Recognising a strand edge on a putative nickel-responsive regulator

An exposed β-strand offers backbone hydrogen bonds to almost any strand that can lie beside it, so specific recognition must come from the side chains around the seam. On this target, a putative nickel-responsive regulator from bacteria, the strand carried serines, an arginine and several nonpolar residues, next to a helical stretch bearing histidines. A 93-residue minibinder had to suit this mixed surface. Structures and effects on binding were all computed, with each outcome resting on a model's assessment of the predicted interface and none on measurement.

Target sequence: MERLTISLDSDLAQQFDEYLKAQGYSNRSEGMRDLIREKLEQQSIQKQQEELKSDANCIGSITYIYDHQERELASKLAKVQHDHHNIAISSLRIPLDHHHCMETIMLNGQTSKVRAFCNEIIAKPGIRHGKAYLVPVEVKHSKHEGQDHIHNTPQN

Starting binder: SRYRRFFRFARAALRNGRATATLVDLNPATGEVLASFEVPVRVRRGGRRERIRVGVTKRLRLPPDDDASDAEIRALADRVARQIRREVRAALQ

Predicted complex (target, then binder):
Amino acid sequence: MERLTISLDSDLAQQFDEYLKAQGYSNRSEGMRDLIREKLEQQSIQKQQEELKSDANCIGSITYIYDHQERELASKLAKVQHDHHNIAISSLRIPLDHHHCMETIMLNGQTSKVRAFCNEIIAKPGIRHGKAYLVPVEVKHSKHEGQDHIHNTPQN
Amino acid sequence: SRYRRFFRFARAALRNGRATATLVDLNPATGEVLASFEVPVRVRRGGRRERIRVGVTKRLRLPPDDDASDAEIRALADRVARQIRREVRAALQ
Repeated sequence: MERLTISLDSDLAQQFDEYLKAQGYSNRSEGMRDLIREKLEQQSIQKQQEELKSDANCIGSITYIYDHQERELASKLAKVQHDHHNIAISSLRIPLDHHHCMETIMLNGQTSKVRAFCNEIIAKPGIRHGKAYLVPVEVKHSKHEGQDHIHNTPQN
Repeated sequence: SRYRRFFRFARAALRNGRATATLVDLNPATGEVLASFEVPVRVRRGGRRERIRVGVTKRLRLPPDDDASDAEIRALADRVARQIRREVRAALQ
């Protein structure tokens, strides 16, 4: 059995205790174990469903906050976009204050690859409030006039 | 090269001497570029004016040949600069 020590501010701890009481847990450890298990099971099911789908295309966005003056983190984020050439379409980064910026990246690609891109960013130390919103789409072949149409490529 | 000309024209089209436009990556399979732009803007925060640098990246396809005219490359750079200004303005409302 592994023992974990977790520090929470008092407001968050109080909210957690209220949640545990409402759900019928007898102690914090029991509740935490179930939350961890539930979250891991949700991610495992989600990953399996994405792998069982065909290589459906996906569009979406990922948004996160980080310290843009941390040069090593900024370099690692740039490398993720570099290593995934065909995923990032565009991004917008807005400084919020001296040590925080919000960045959104618009995404297009195979769902599994887009998901991997997002997970790599969210997992990086220093990324805060990372959230992806992904919409699987069908790559449709239009058969009007006997031609296939493949799109999501911007017109120049 | 067409890339060097594009970035020169794009920096000019942003009409801001402190704006930057740089190449992040060239995708050898498609010939597309990932371009990064930094645009200084003035915003009001907490009743004070301050200057921030908004970053924008875009994936672009340049004309496929180095023989592309300056006019073609400049037209693309102008369109991209207008898009960036619109996006920056919208994001700061």

The binder's third strand paired with the target, its G55, T57 and R59 making backbone hydrogen bonds to target R93, S91 and I89. Binder D25 hydrogen-bonded to target H82 and H85, while binder R45 and I52 lay against target L96 and P95. Each step applied one or more swaps to the parent, the best design up to that point.

Step 1 combined E38H and V54E. Binder E38 had formed a salt bridge with target R93, and V54 had grazed target residues L92 to P95. The variant was a much poorer predicted binder and could not be placed reliably on the target. Losing the charge pair and putting a carboxylate near nonpolar side chains were both plausible causes.

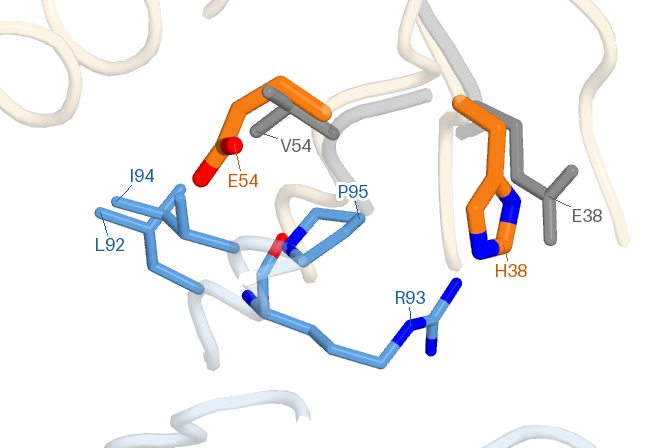
V54E and E38H laid onto the parent's pose near target L92, R93, I94 and P95, with old side chains gray, new ones orange and target residues blue. In every panel, a dashed line is a polar contact in that particular model; the text counts only contacts that most of the models share.

Step 2 made the swaps R45I, G55R and R59S. Binder R45 had hydrogen-bonded to the target backbone at P95 and L96, R59 had done so at N86 and A88, and G55 had paired with target R93. A far poorer predicted binder resulted, with no dependable pose. Neither isoleucine nor serine can donate hydrogen bonds at an arginine's reach, which may have loosened both ends of the site.

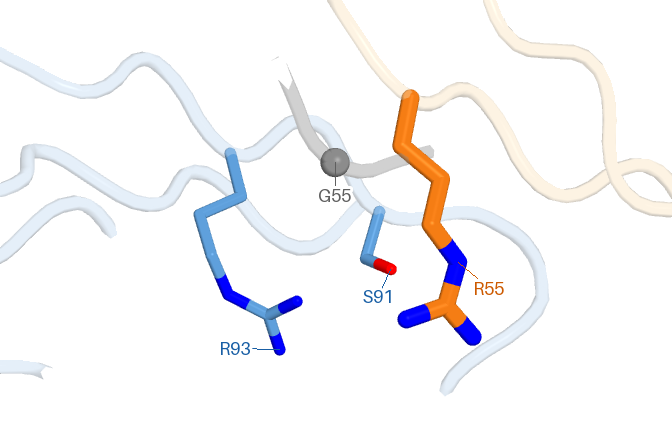
G55R beside target S91 and R93.

Step 3 introduced L23A in the binder's first strand, where the leucine had no lasting contact with the target. This was a better predicted binder and became the parent. The alanine also stayed clear of the target, but binder V24 and L34 now rested on target H82, and L26 on H85. Binder D25 gave up some of its histidine contacts, and T57 lost a bond to target S91. Removing bulk may have let the sheet settle differently against the histidines.

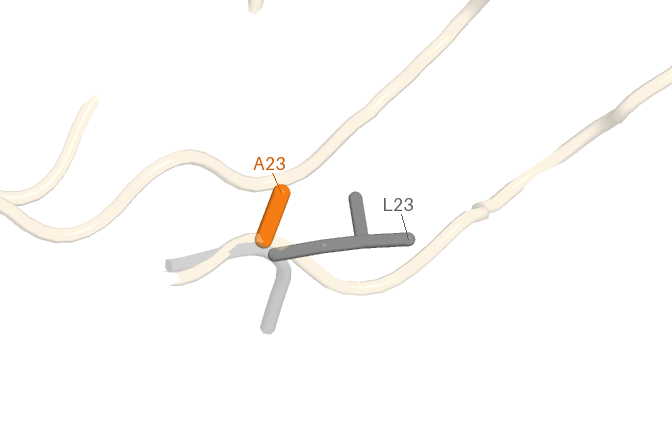
L23A, with no target residue near enough to show.

Step 4 brought together L26G, I52M and E87D. Binder L26 had lain against target H85 and I52 against P95, while E87, in the second helix, had brushed target L92. The design was a much poorer predicted binder, and its placement was uncertain. Glycine removes a packing side chain and tends to destabilise strands, making L26G a reasonable suspect, though the other swaps could have contributed.

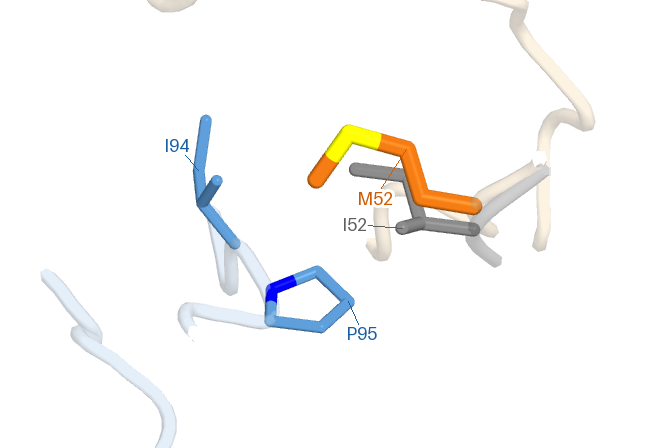
I52M beside target I94 and P95.

Step 5 tested L26V alone, shortening the side chain that met target H85. It gave a poorer predicted binder. Valine made no persistent contact, and binder L34 left target H82, although T57 gained a hydrogen bond to target S91. Valine suits a strand well, so the likely shortcoming was reach.

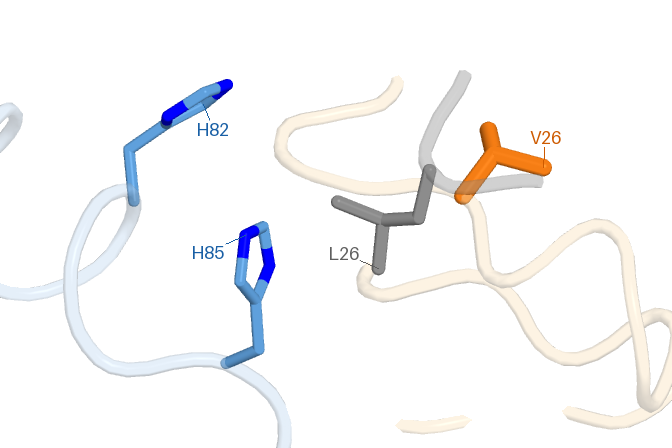
L26V beside target H82 and H85.

Step 6 paired R59Y with L92Y. Binder R59 had bonded to the backbone of target H85 and both paired and packed with I89, while the binder's own L92 had leaned on target I94. The outcome was a far poorer predicted binder, lacking a trustworthy pose. A rigid aromatic ring may have fitted badly at either position.

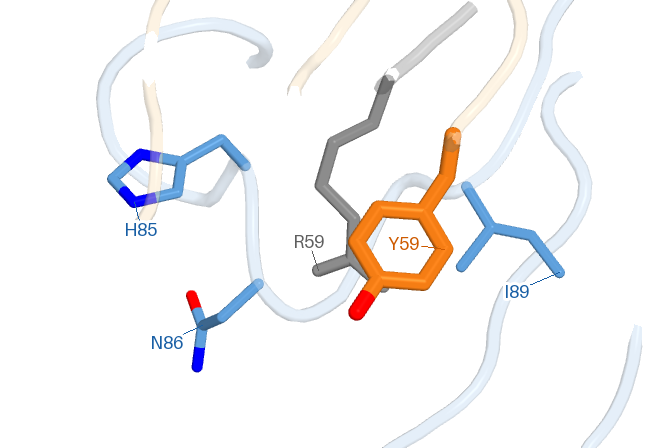
R59Y beside target H85, N86 and I89.

Step 7 comprised R15A, V39L and G55R. Binder R15, in a loop, and V39, in the second strand, had no regular target contacts, and G55 had met target R93 through its backbone. The variant was a better predicted binder, and all three swaps were carried forward. R55 kept the pairing and packed along target R93 despite their like charges. Binder R59 gained a bond to the backbone of target N86, while A91 left target I94. Arginines can stack, especially near a carboxylate such as binder E38, but the gain could not be assigned to one swap. The result also suggested that G55R alone had not caused the loss in step 2.

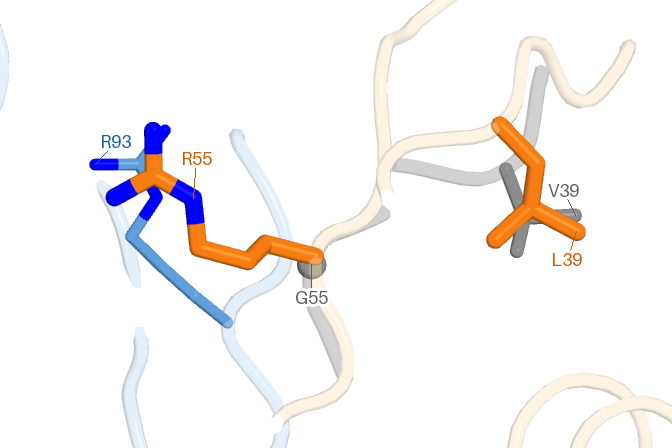
G55R and V39L, shown with target R93.

Step 8 made the swap T57L in the middle of the paired strand, where threonine had bonded backbone to backbone with target S91. This was a much poorer predicted binder, for which no reliable complex emerged. Leucine offers the same backbone groups, so threonine's small size, hydroxyl or strand-favouring branch probably mattered.

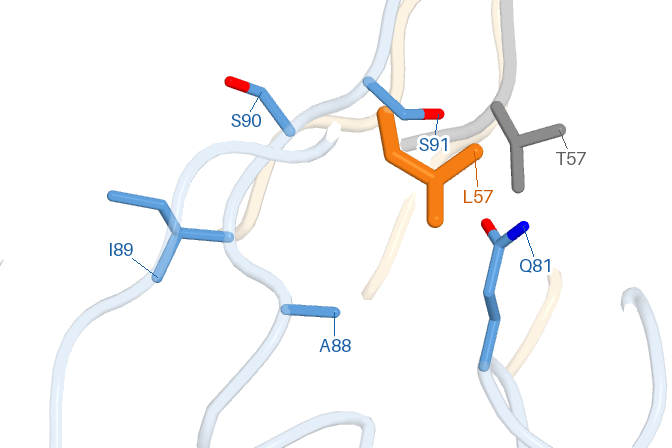
T57L among target Q81, A88, I89, S90 and S91.

Step 9 applied V24I and L34Q to binder residues that had both rested on target H82. Together they gave a poorer predicted binder. Both new side chains only skimmed that histidine, and binder L26 lost target H85. Renewed contacts from binder D25 to target H82 and from T57 to S91 did not compensate. Either the added bulk or the added polarity might have disturbed the fit.

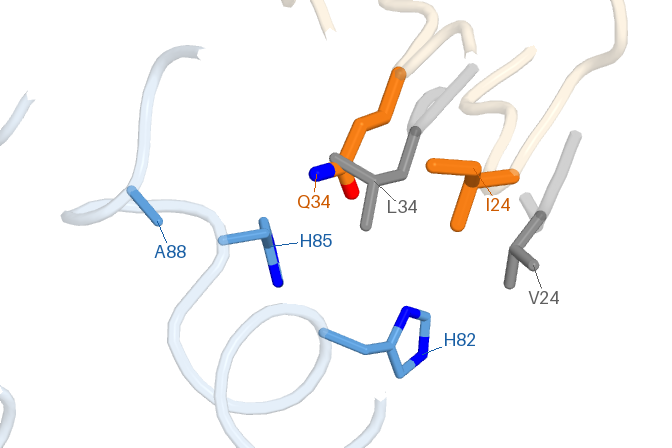
L34Q and V24I beside target H82, H85 and A88.

Step 10 joined R53F to T57H. Binder R53 had made only glancing contact with target R93 and P95, and T57 had paired with S91. The variant proved a far poorer predicted binder and had no well-defined pose. By analogy with step 8, a larger residue at position 57 was the likelier cause.

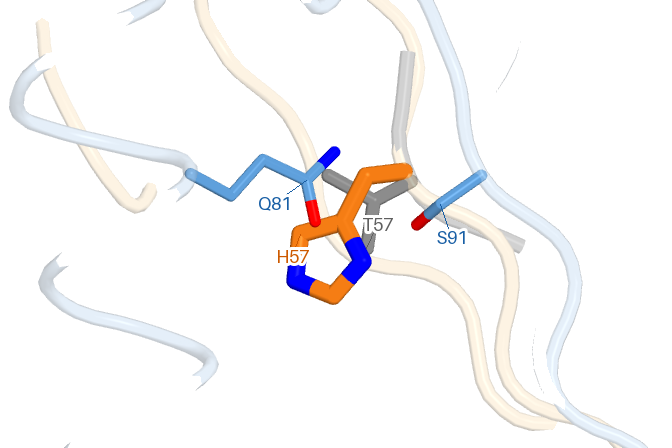
T57H laid onto the parent's pose near target Q81 and S91.

Step 11 combined L26A with R53F, replacing the leucine on target H85 and the arginine that grazed target R93 and P95. A poorer predicted binder resulted. F53 remained peripheral, A26 made no stable contact, binder V24 and L34 came away from target H82, and R59 lost its bond to target N86. The resemblance to L26V pointed to the shortened side chain. That a pose survived with F53 also strengthened the case against T57H.

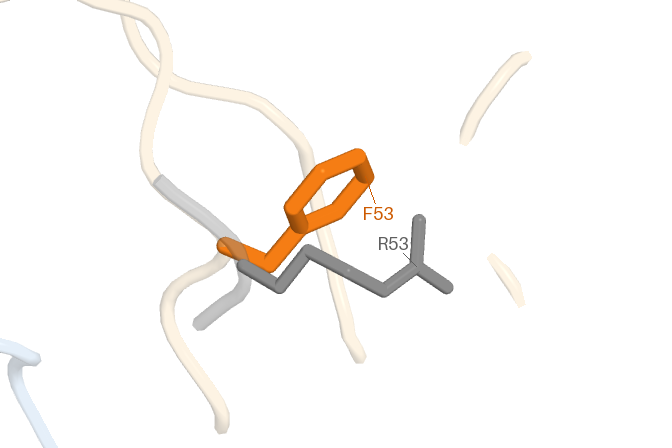
R53F, with no target residue near enough to show.

Step 12 changed the same lightly engaged arginine alone, as R53N. The design was a much poorer predicted binder. Asparagine still brushed target R93 and P95, yet binder V24, L26 and L34 all lost their packing on the histidines, and R59 moved against target H85. The local contacts did not explain so large an effect, although asparagine's low preference for strands may have played a part.

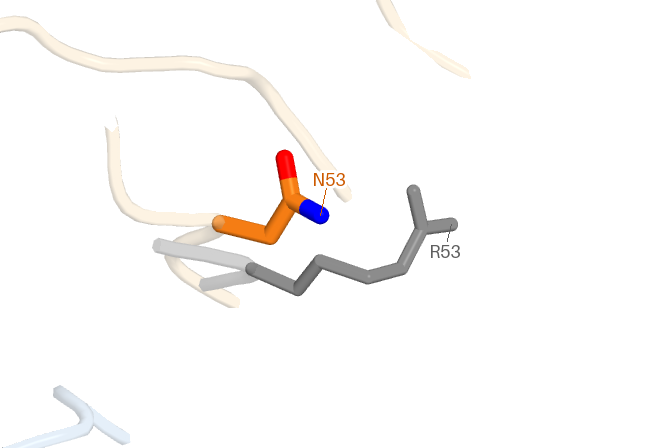
R53N, with no target residue close enough to appear.

Step 13 tried L26R at the leucine that covered target H85. It was a poorer predicted binder than the parent. Arginine found no steady partner and binder L34 slipped from target H82, while T57 added hydrogen bonds to target S91. Taken with valine and alanine, this suggested that position 26 needed nonpolar bulk as well as length.

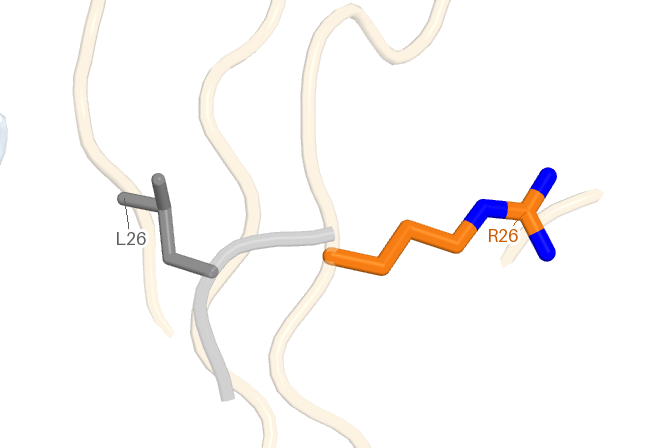
L26R with the parent laid onto the new pose and no target residue near enough to show.

Step 14 made the swaps E32A and L34Q in the second strand. Binder E32 had no sustained target contact, and L34 had lain on target H82. The pair yielded a better predicted binder, which became the parent. Q34 kept the packing on H82, A32 stayed off the target, and the other contacts were unchanged, leaving the gain unexplained. Glutamine was evidently acceptable here, which cast suspicion on V24I in step 9.

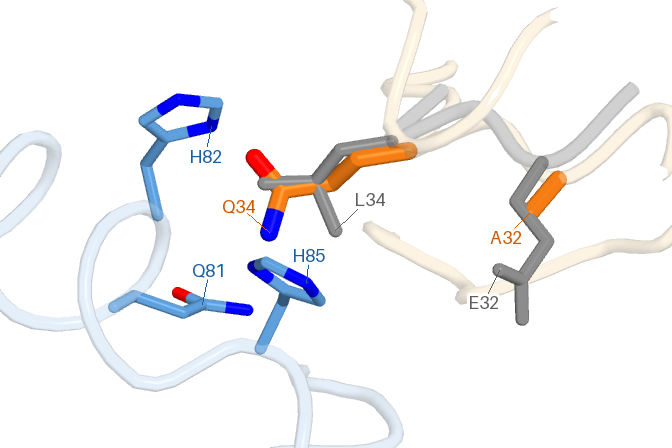
L34Q and E32A, shown with target Q81, H82 and H85.

Step 15 introduced R55I, replacing the arginine that paired with and lay along target R93. The result was a far poorer predicted binder. Isoleucine preserved the pairing and packing, and binder V54 gained contact with target L92. However, binder E38 lost its salt bridge to R93, and V24 and Q34 lost target H82. Arginine seemed to support the wider arrangement in a way that outweighed any repulsion between like charges.

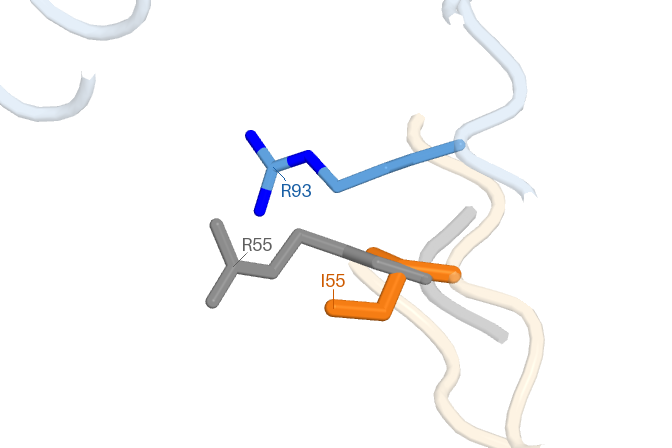
R55I beside target R93.

Step 16 combined Q34T, V54N and E87I. In the parent, Q34 had packed against target H82 and V54 against I94, while E87 had just reached target L92. This variant was a much poorer predicted binder, with no credible placement. As in step 1, a polar residue at position 54 may have suited the nonpolar surface badly, but neither step isolated that change.

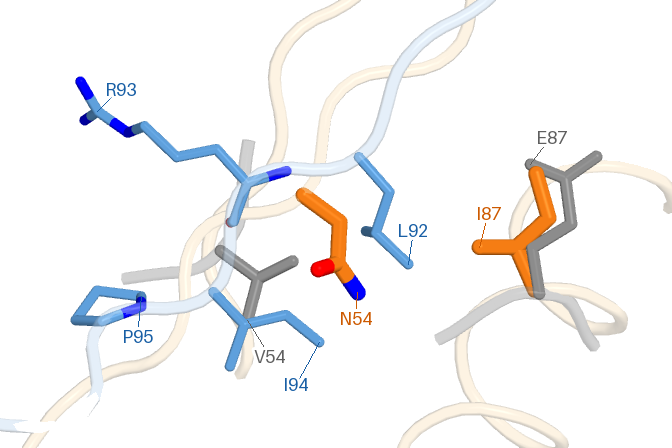
V54N and E87I laid onto the parent's pose near target L92, R93, I94 and P95.

Step 17 tested V24Q at the valine that sat against target H82. A far poorer predicted binder emerged. Glutamine made no lasting contact, binder L26 and Q34 left the histidines, and R59 lost its bond to target N86 while settling against H85. A compact nonpolar residue here probably helped to seat its neighbours.

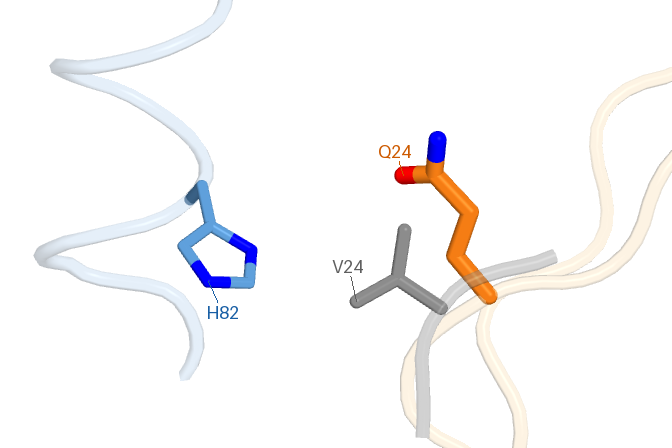
V24Q beside target H82.

The best design overall was that of step 14, a far better predicted binder than the start, with a confidently modelled interface. It carried R15A, L23A, E32A, L34Q, V39L and G55R.

Final binder: SRYRRFFRFARAALANGRATATAVDLNPATGAVQASFELPVRVRRGGRRERIRVRVTKRLRLPPDDDASDAEIRALADRVARQIRREVRAALQ

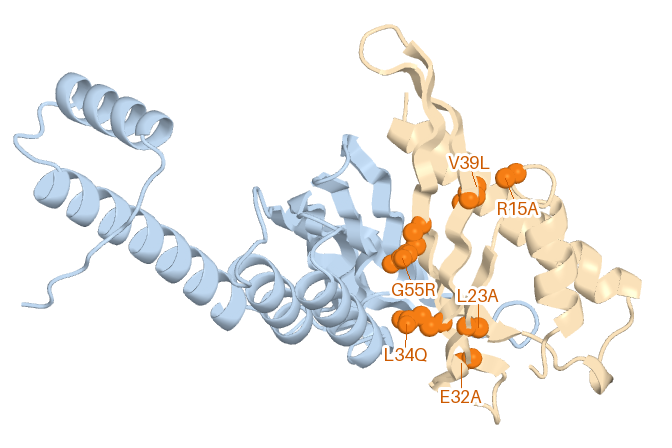
The final complex, with the target pale blue, the binder pale orange and side chains that differ from the start as orange spheres.

The predictions favoured a binder that paired its third strand with target I89, S91 and R93 and packed against both flanks. Along that strand they preferred threonine to larger residues at binder position 57, and arginine to isoleucine at 55, with E38 forming a salt bridge to target R93. Binder R45 and R59 bonded to the target backbone at either end, while nonpolar I52, V54 and L92 of the binder covered target P95 and I94. The evidence for these five residues and E38 was less direct, since each was changed only alongside others.

At target H82 and H85, the predictions favoured a compact valine at binder position 24, a leucine at 26, and glutamine or leucine at 34, an arrangement that appeared once position 23 was alanine. They disfavoured shorter or charged residues at 26, glutamine at 24, asparagine at 53 and probably polar residues at 54. Extra hydrogen bonds to target S91 never made up for lost packing on the histidines.